# Tuning a nanobody against a DUF1844 protein

The target is a DUF1844 domain-containing protein from Myxococcia.

Target sequence: MKTEDKTNSNDSFPADEIPGINFSAFIFSLSHTANMQLEEAQNGGESGKAQLILAKQTIEILEMLKEKTQGNLERDEEKMLASLLFDLRMRFVEAKKKCI

Starting nanobody, numbered sequentially along the chain: QVQLVESGGGLVQAGGSLRLSCAASGYTSSISGMGWFRQAPGKEREGVAAMTLSDGSTLYADSVKGRFTISRDKGKNTVYLQMDSLKPEDTATYYCAARIKISRGLYLWHWGQGTQVTVSS

Modelled complex:
Amino acid sequence: MKTEDKTNSNDSFPADEIPGINFSAFIFSLSHTANMQLEEAQNGGESGKAQLILAKQTIEILEMLKEKTQGNLERDEEKMLASLLFDLRMRFVEAKKKCI
Amino acid sequence: QVQLVESGGGLVQAGGSLRLSCAASGYTSSISGMGWFRQAPGKEREGVAAMTLSDGSTLYADSVKGRFTISRDKGKNTVYLQMDSLKPEDTATYYCAARIKISRGLYLWHWGQGTQVTVSS
């Protein structure tokens, strides 16, 4: 939500206008992408199989990020990544069963 | 809205067993899965086991496969974690978690307060 920049007259505060992407926003974006790919995979067919493959790749990216950032995440970042990754793994199992 | 009540934690000797339970109550119609996470002091939180409620599919962390078993009471939104062959490295706070379906393709996890499991050598 970017309404905070709109309400402040916006002329005196350039450093506070729009925050850049952060780690939490990044991993949420990846998880959302994977979730959409998994939802599409449940439609089946060759398109569904392709989406399942893309979702697996996105999950592998998140797993790699978890390993590479081990011991270097803030508390909320670590909790979010663990939750998102475990949820995606469960959704992958569900989608794979429905994708023939 | 959803309330999760964990029980069954405690102190146990290495090689022993514990059975955790988690009952979900309140607004439970949107629960699509349940499971367990754990966190030891100074370590990252990790998913331990989960089960989808629609088809009973399970997922386990590699570190607990063959030792831990998730199961459910189908008549209620209650899941159990049977923990066998416990090791000191299993010492952690164990959190029950419910996967809440918000809308198509959108899920959030709701977590309990946690129960302590301590495995002494």

All structures, and all judgments of whether a mutation helps or harms binding, are computed rather than measured.

## CDR3 and CDR2 on the target's helices

Step 1. If the nanobody is given W109H, it is predicted to bind more strongly. The starting design has no reliably modelled binding position, whereas the mutant rests H109, in CDR3, against target S83 and D87. A smaller, more polar ring plausibly suits these polar neighbours. This variant becomes the parent sequence, on which mutations are built and judged until a better one replaces it.

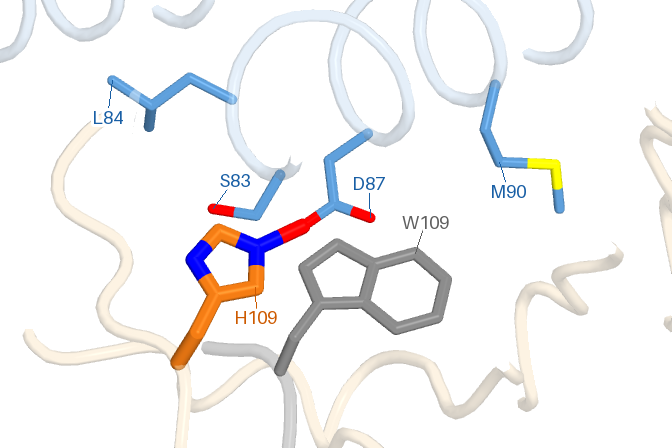
W109H beside target S83, L84, D87 and M90, with the old side chain gray, the new one orange and target residues blue. The close-ups each come from a single predicted structure, whose polar contacts are dashed; the text goes by what most predictions agree on, which may be fewer bonds.

Step 2. Under R104H+Y107M, predicted binding is far worse. In the parent, R104 lies against target M36 and forms salt bridges with E39 and E40, while binder Y107 touches target N35 and hydrogen-bonds to E39 and R91. The mutant cannot be placed reliably, perhaps because this polar patch loses both a positive partner and a hydroxyl.

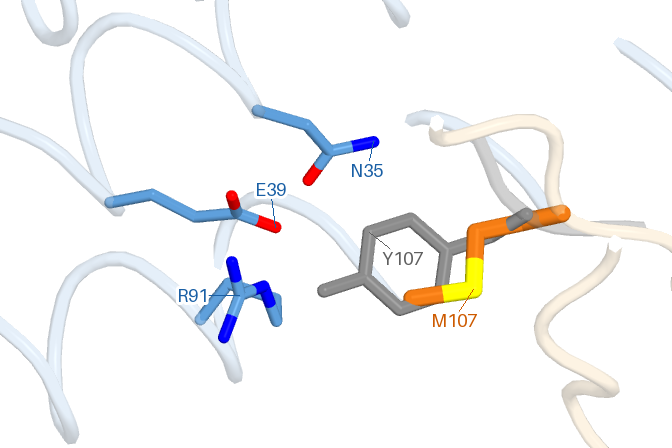
Y107M overlaid on the parent complex, near target N35, E39 and R91.

Step 3. What L59Y+G105L does to predicted binding is reduce it sharply. The parent's L59, in CDR2, nestles against target F86, R89 and M90, and its G105 backbone hydrogen-bonds to target E39. No dependable complex emerges for the mutant. Added bulk at either site could be responsible.

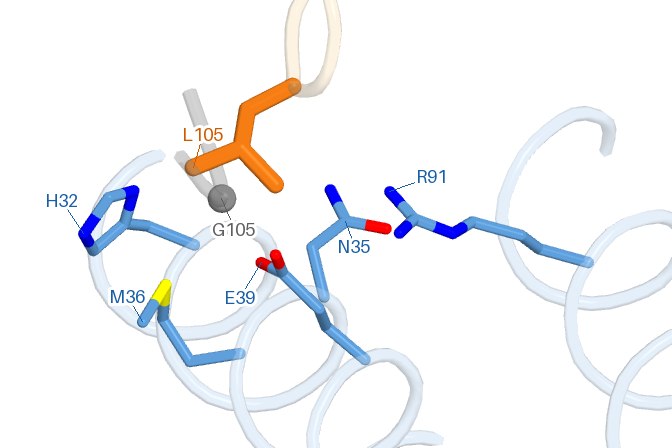
G105L among target H32, N35, M36, E39 and R91.

Step 4. Binding after S57R+L106D is expected to be much weaker. Binder S57 originally hydrogen-bonds to target K97, and binder L106 covers target F28 and H32. The mutant's placement is uncertain, but both changes look unfavorable: one brings positive charge toward a lysine, and the other replaces a hydrophobic contact with a carboxylate.

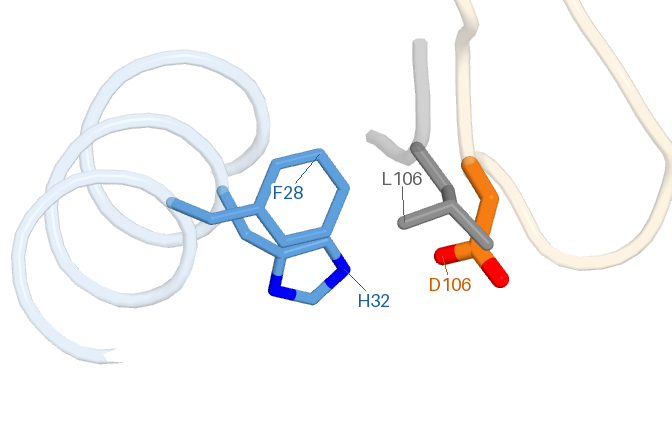
L106D overlaid on the parent complex, beside target F28 and H32.

## The surface around target F86 and M90

Step 5. With G33A+A50W, the nanobody is predicted to bind far more strongly. Binder A50 reaches only target F86, whereas W50 spans F86, D87 and M90 and hydrogen-bonds to D87. Binder H109 also gains a hydrogen bond to target S83.

Tryptophan seems suited to this mixed surface, offering a broad ring to the nonpolar residues and an NH to the aspartate. Position 33, in CDR1, makes no consistent target contact before or after, but an indirect contribution cannot be excluded. Both mutations enter the parent sequence.

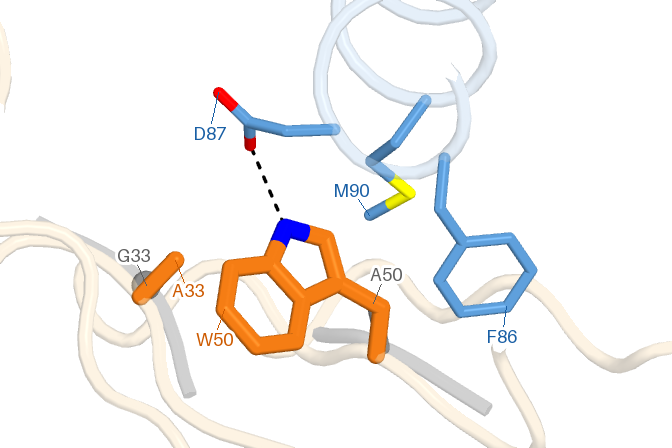
G33A+A50W with target F86, D87 and M90.

Step 6. Under L59I+R104Y, modelled binding is far worse. The parent holds L59 against target F86, R89 and M90, and pairs R104 with target E39 and E40. The mutant has no trustworthy placement. Tyrosine cannot make those salt bridges, a likely cost, although isoleucine's different branching may also matter.

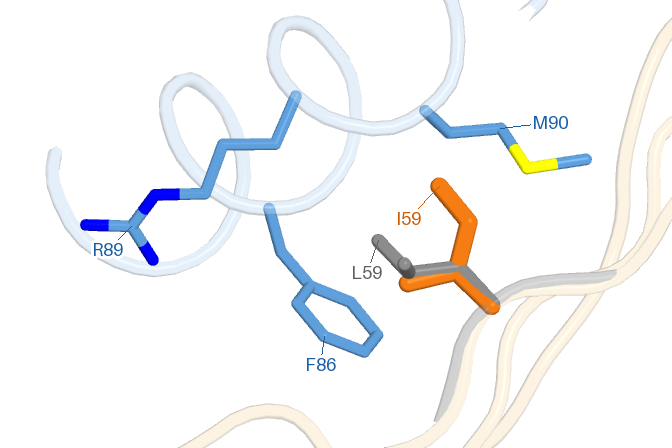
L59I overlaid on the parent complex, beside target F86, R89 and M90.

## Packing by CDR3 and CDR2

Step 7. Relative to the parent sequence, L106F greatly reduces predicted binding. The parent's leucine now touches only target F28, while phenylalanine reaches H32 too. Elsewhere, target D87 gains a hydrogen bond from binder H109 but loses its packing with binder R99. The larger ring may shift the loop, though these contacts do not explain so large a drop.

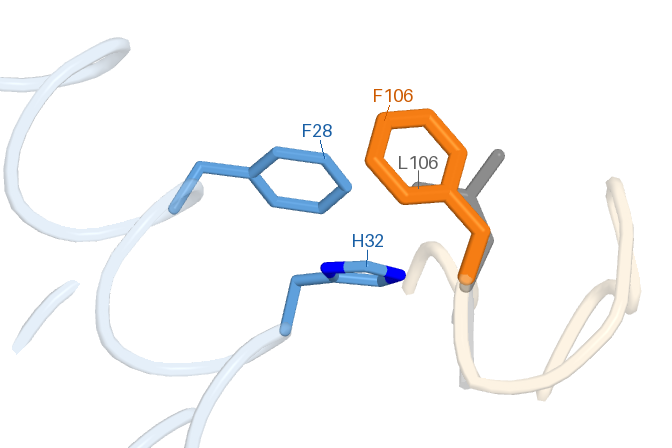
L106F beside target F28 and H32.

Step 8. Computed binding after Y107W is much weaker. Tyrosine hydrogen-bonds to target E39 and R91. Tryptophan instead bonds to N35 and leans on L84 and L88, while binder H109 gains a bond to target D87. The new contacts apparently cannot replace those the tyrosine makes with the charged residues.

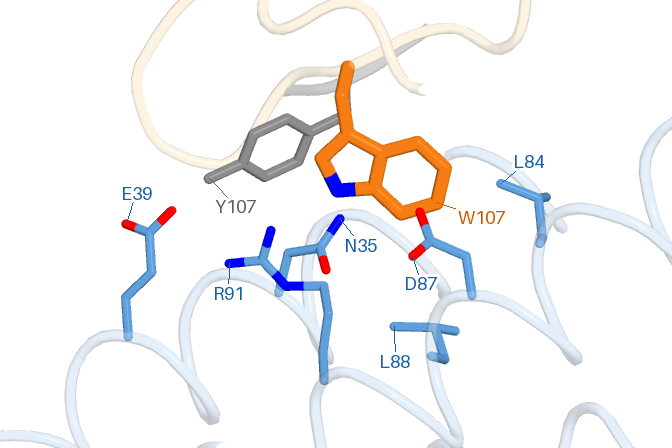
Y107W among target N35, E39, L84, D87, L88 and R91.

Step 9. If the parent takes L59W, it is expected to bind far less strongly. Tryptophan keeps leucine's contacts with target F86 and M90 but loses R89, and binder framework residue E44 no longer rests against target E78. This suggests that the large ring nudges the nanobody out of its fit.

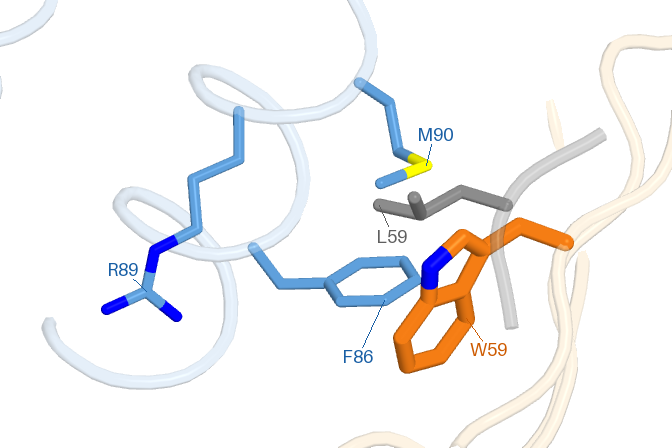
L59W beside target F86, R89 and M90.

## Polar contacts at target E39 and D87

Step 10. Under T52V+R104S, predicted binding is far worse. Binder V52 touches target M90 and E94 but lacks threonine's hydrogen bond to E94. Binder S104 hydrogen-bonds to target E39, giving up arginine's salt bridges and its contact with M36. Binder H109 also loses its bond to target S83. These losses seem to outweigh any relief as binder D55 parts from the similarly charged target E94.

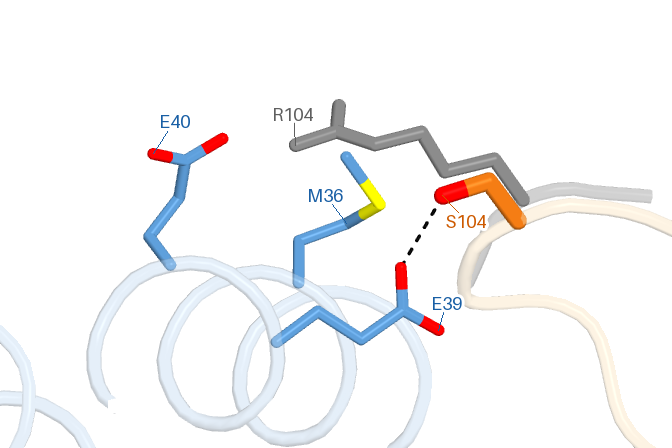
R104S beside target M36, E39 and E40.

Step 11. What G105L+H109N does to modelled binding is weaken it greatly. In the parent, the G105 backbone bonds to target H32 and E39, while binder H109 sits against target S83, L84 and D87. The mutant's position is unresolved. Leucine may restrict the loop's backbone, and asparagine may cover less surface than histidine.

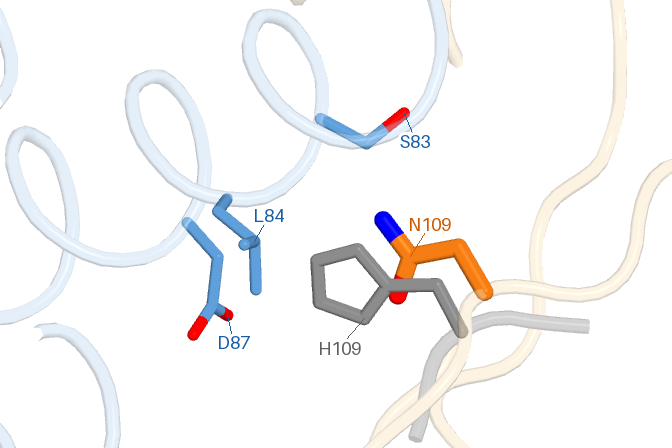
H109N beside target S83, L84 and D87.

Step 12. Binding after T58I+G105K is predicted to be weaker. Binder residue 58 only grazes target M90 in either form. Binder K105 keeps the backbone bond to target H32 and touches M36, but loses the bond to E39.

Next door, binder R104 loses target M36 and E40, while target D87 trades packing with binder R99 for a hydrogen bond from H109. Lysine looks attractive near an acidic patch, yet it may displace the arginine already serving there.

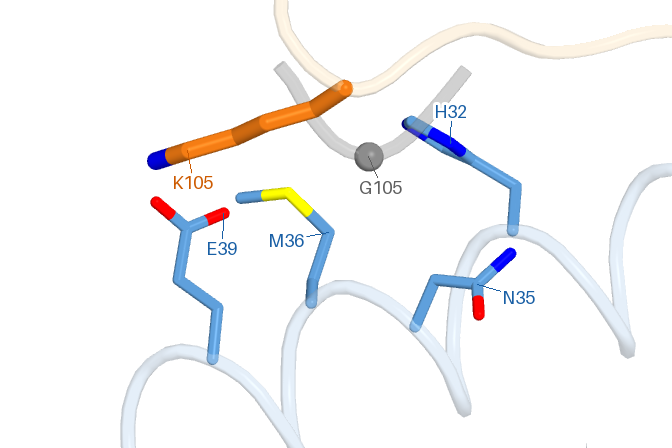
G105K among target H32, N35, M36 and E39.

Step 13. Given R99E+H109W, the nanobody is predicted to bind far less strongly. The parent's R99 forms a salt bridge with target D87 despite lying near target R91, and its H109 bonds to target S83. The mutant yields no convincing complex. Glutamate could repel D87, and restoring tryptophan reverses the favorable mutation of step 1.

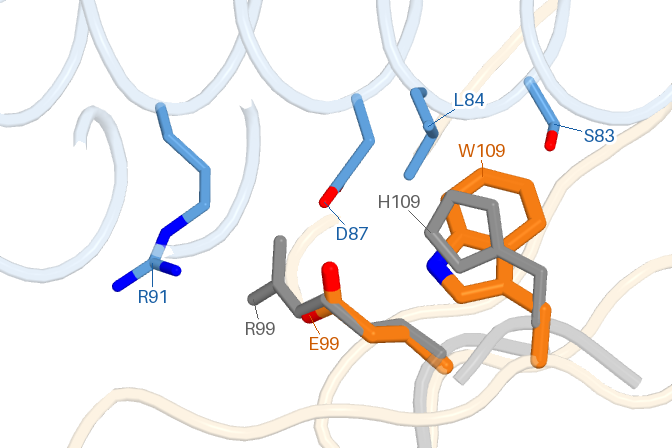
R99E+H109W overlaid on the parent complex, near target S83, L84, D87 and R91.

Step 14. Under R99Q+L108S, computed binding is far worse. Glutamine removes the charge that pairs with target D87, and serine removes the leucine that lies against target F28. The mutant cannot be positioned with confidence, and either loss might account for that.

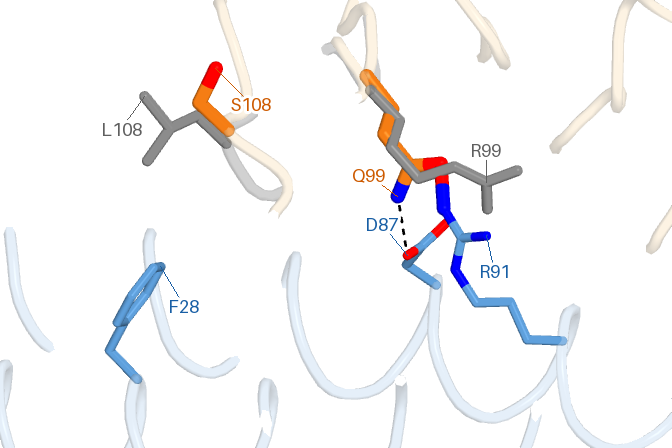
R99Q+L108S with target F28, D87 and R91.

## The CDR2 edge and the CDR3 rings

Step 15. What T52S+D55E does to predicted binding is improve it. Binder S52 gives up threonine's hydrogen bond to target E94 and settles against M90. Binder E55 remains near the negative target E94 but adds a salt bridge to K98, plausibly through glutamate's longer reach. Binder S57 also gains packing against target M90 and E94. The pair joins the parent sequence, with its individual contributions unknown.

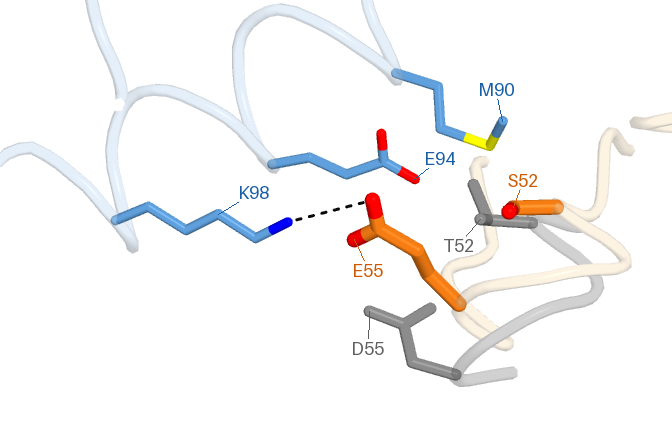
T52S+D55E beside target M90, E94 and K98.

Step 16. Modelled binding after S52Y+E55V is much weaker. The parent's S52 touches target M90 and its E55 pairs with target K98, whereas the mutant finds no reliable placement. Tyrosine may be too large for the site, and valine cannot form the salt bridge.

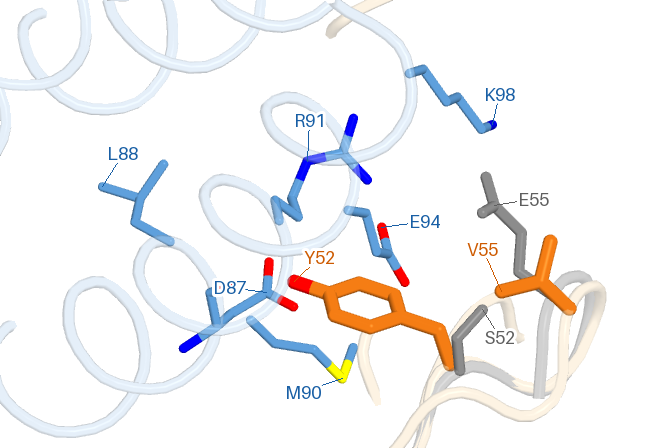
S52Y+E55V overlaid on the parent complex, near target D87, M90, R91, E94 and K98.

Step 17. If the parent takes Y107W+H109N, it is expected to bind far less strongly. Binder W107 still touches target N35 and R91 but lacks the hydrogen bond to R91, as in step 8. Binder N109 keeps the bond to target S83 without histidine's packing against S83, L84 and D87. Binder G105 loses the backbone bond it makes to target N35 in this parent. A new contact from binder F37 to target A82 apparently cannot compensate.

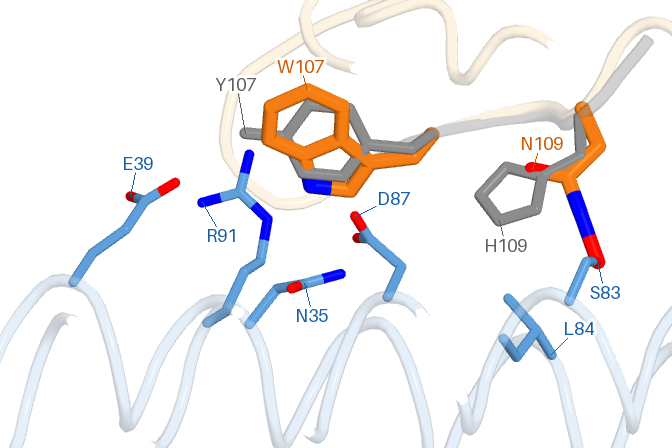
Y107W+H109N among target N35, E39, S83, L84, D87 and R91.

Step 18. Under M51Y+S57K, predicted binding is far worse. The parent's M51 hardly meets target M90, while its S57 fits against target M90 and E94 and hydrogen-bonds to E94. The mutant's binding position is uncertain. Lysine may crowd this site, as arginine may in step 4, or tyrosine may distort CDR2.

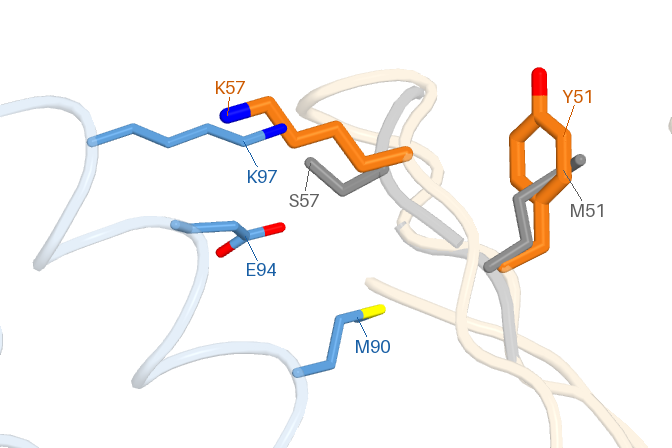
M51Y+S57K overlaid on the parent complex, near target M90, E94 and K97.

## The whole interface

The best design carries G33A+A50W+T52S+D55E+W109H. Its interface is modelled with confidence, and its predicted binding is far stronger than that of the start.

Final sequence: QVQLVESGGGLVQAGGSLRLSCAASGYTSSISAMGWFRQAPGKEREGVAWMSLSEGSTLYADSVKGRFTISRDKGKNTVYLQMDSLKPEDTATYYCAARIKISRGLYLHHWGQGTQVTVSS

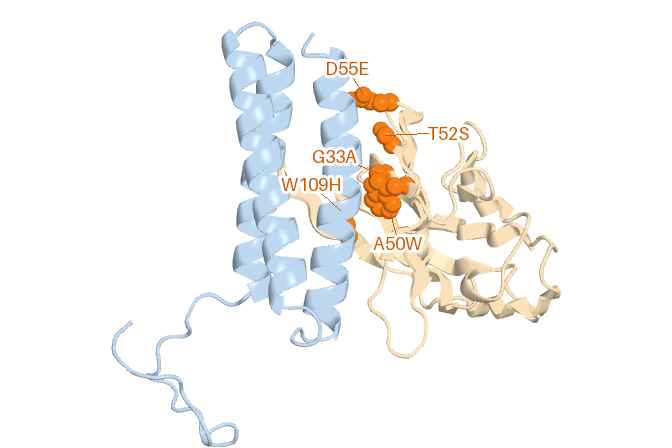
The final complex, with the target pale blue, the binder pale orange and side chains that differ from the start as orange spheres.

The predictions favor a binder that covers target F86 and M90 with nonpolar side chains and gives the neighbouring S83 and D87 polar partners. On the nanobody, that means tryptophan at 50, leucine at 59, arginine at 99 and a compact histidine at 109. Framework F37 and W111 extend the contact along the same helix. Toward target E94 and K98, the favored combination is small serines at binder positions 52 and 57 with glutamate at 55.

Elsewhere in CDR3, the models favor a positive R104 facing target E39, a flexible G105, leucines at 106 and 108 against target F28, and Y107 hydrogen-bonded to target R91.

They disfavor enlarging side chains that already fit, since L59W, L106F and Y107W each sharply lower predicted binding alone. They also argue against removing the binder's arginines at 99 and 104 or adding bulk at 52, 57 and 105, although that evidence comes only from paired mutations.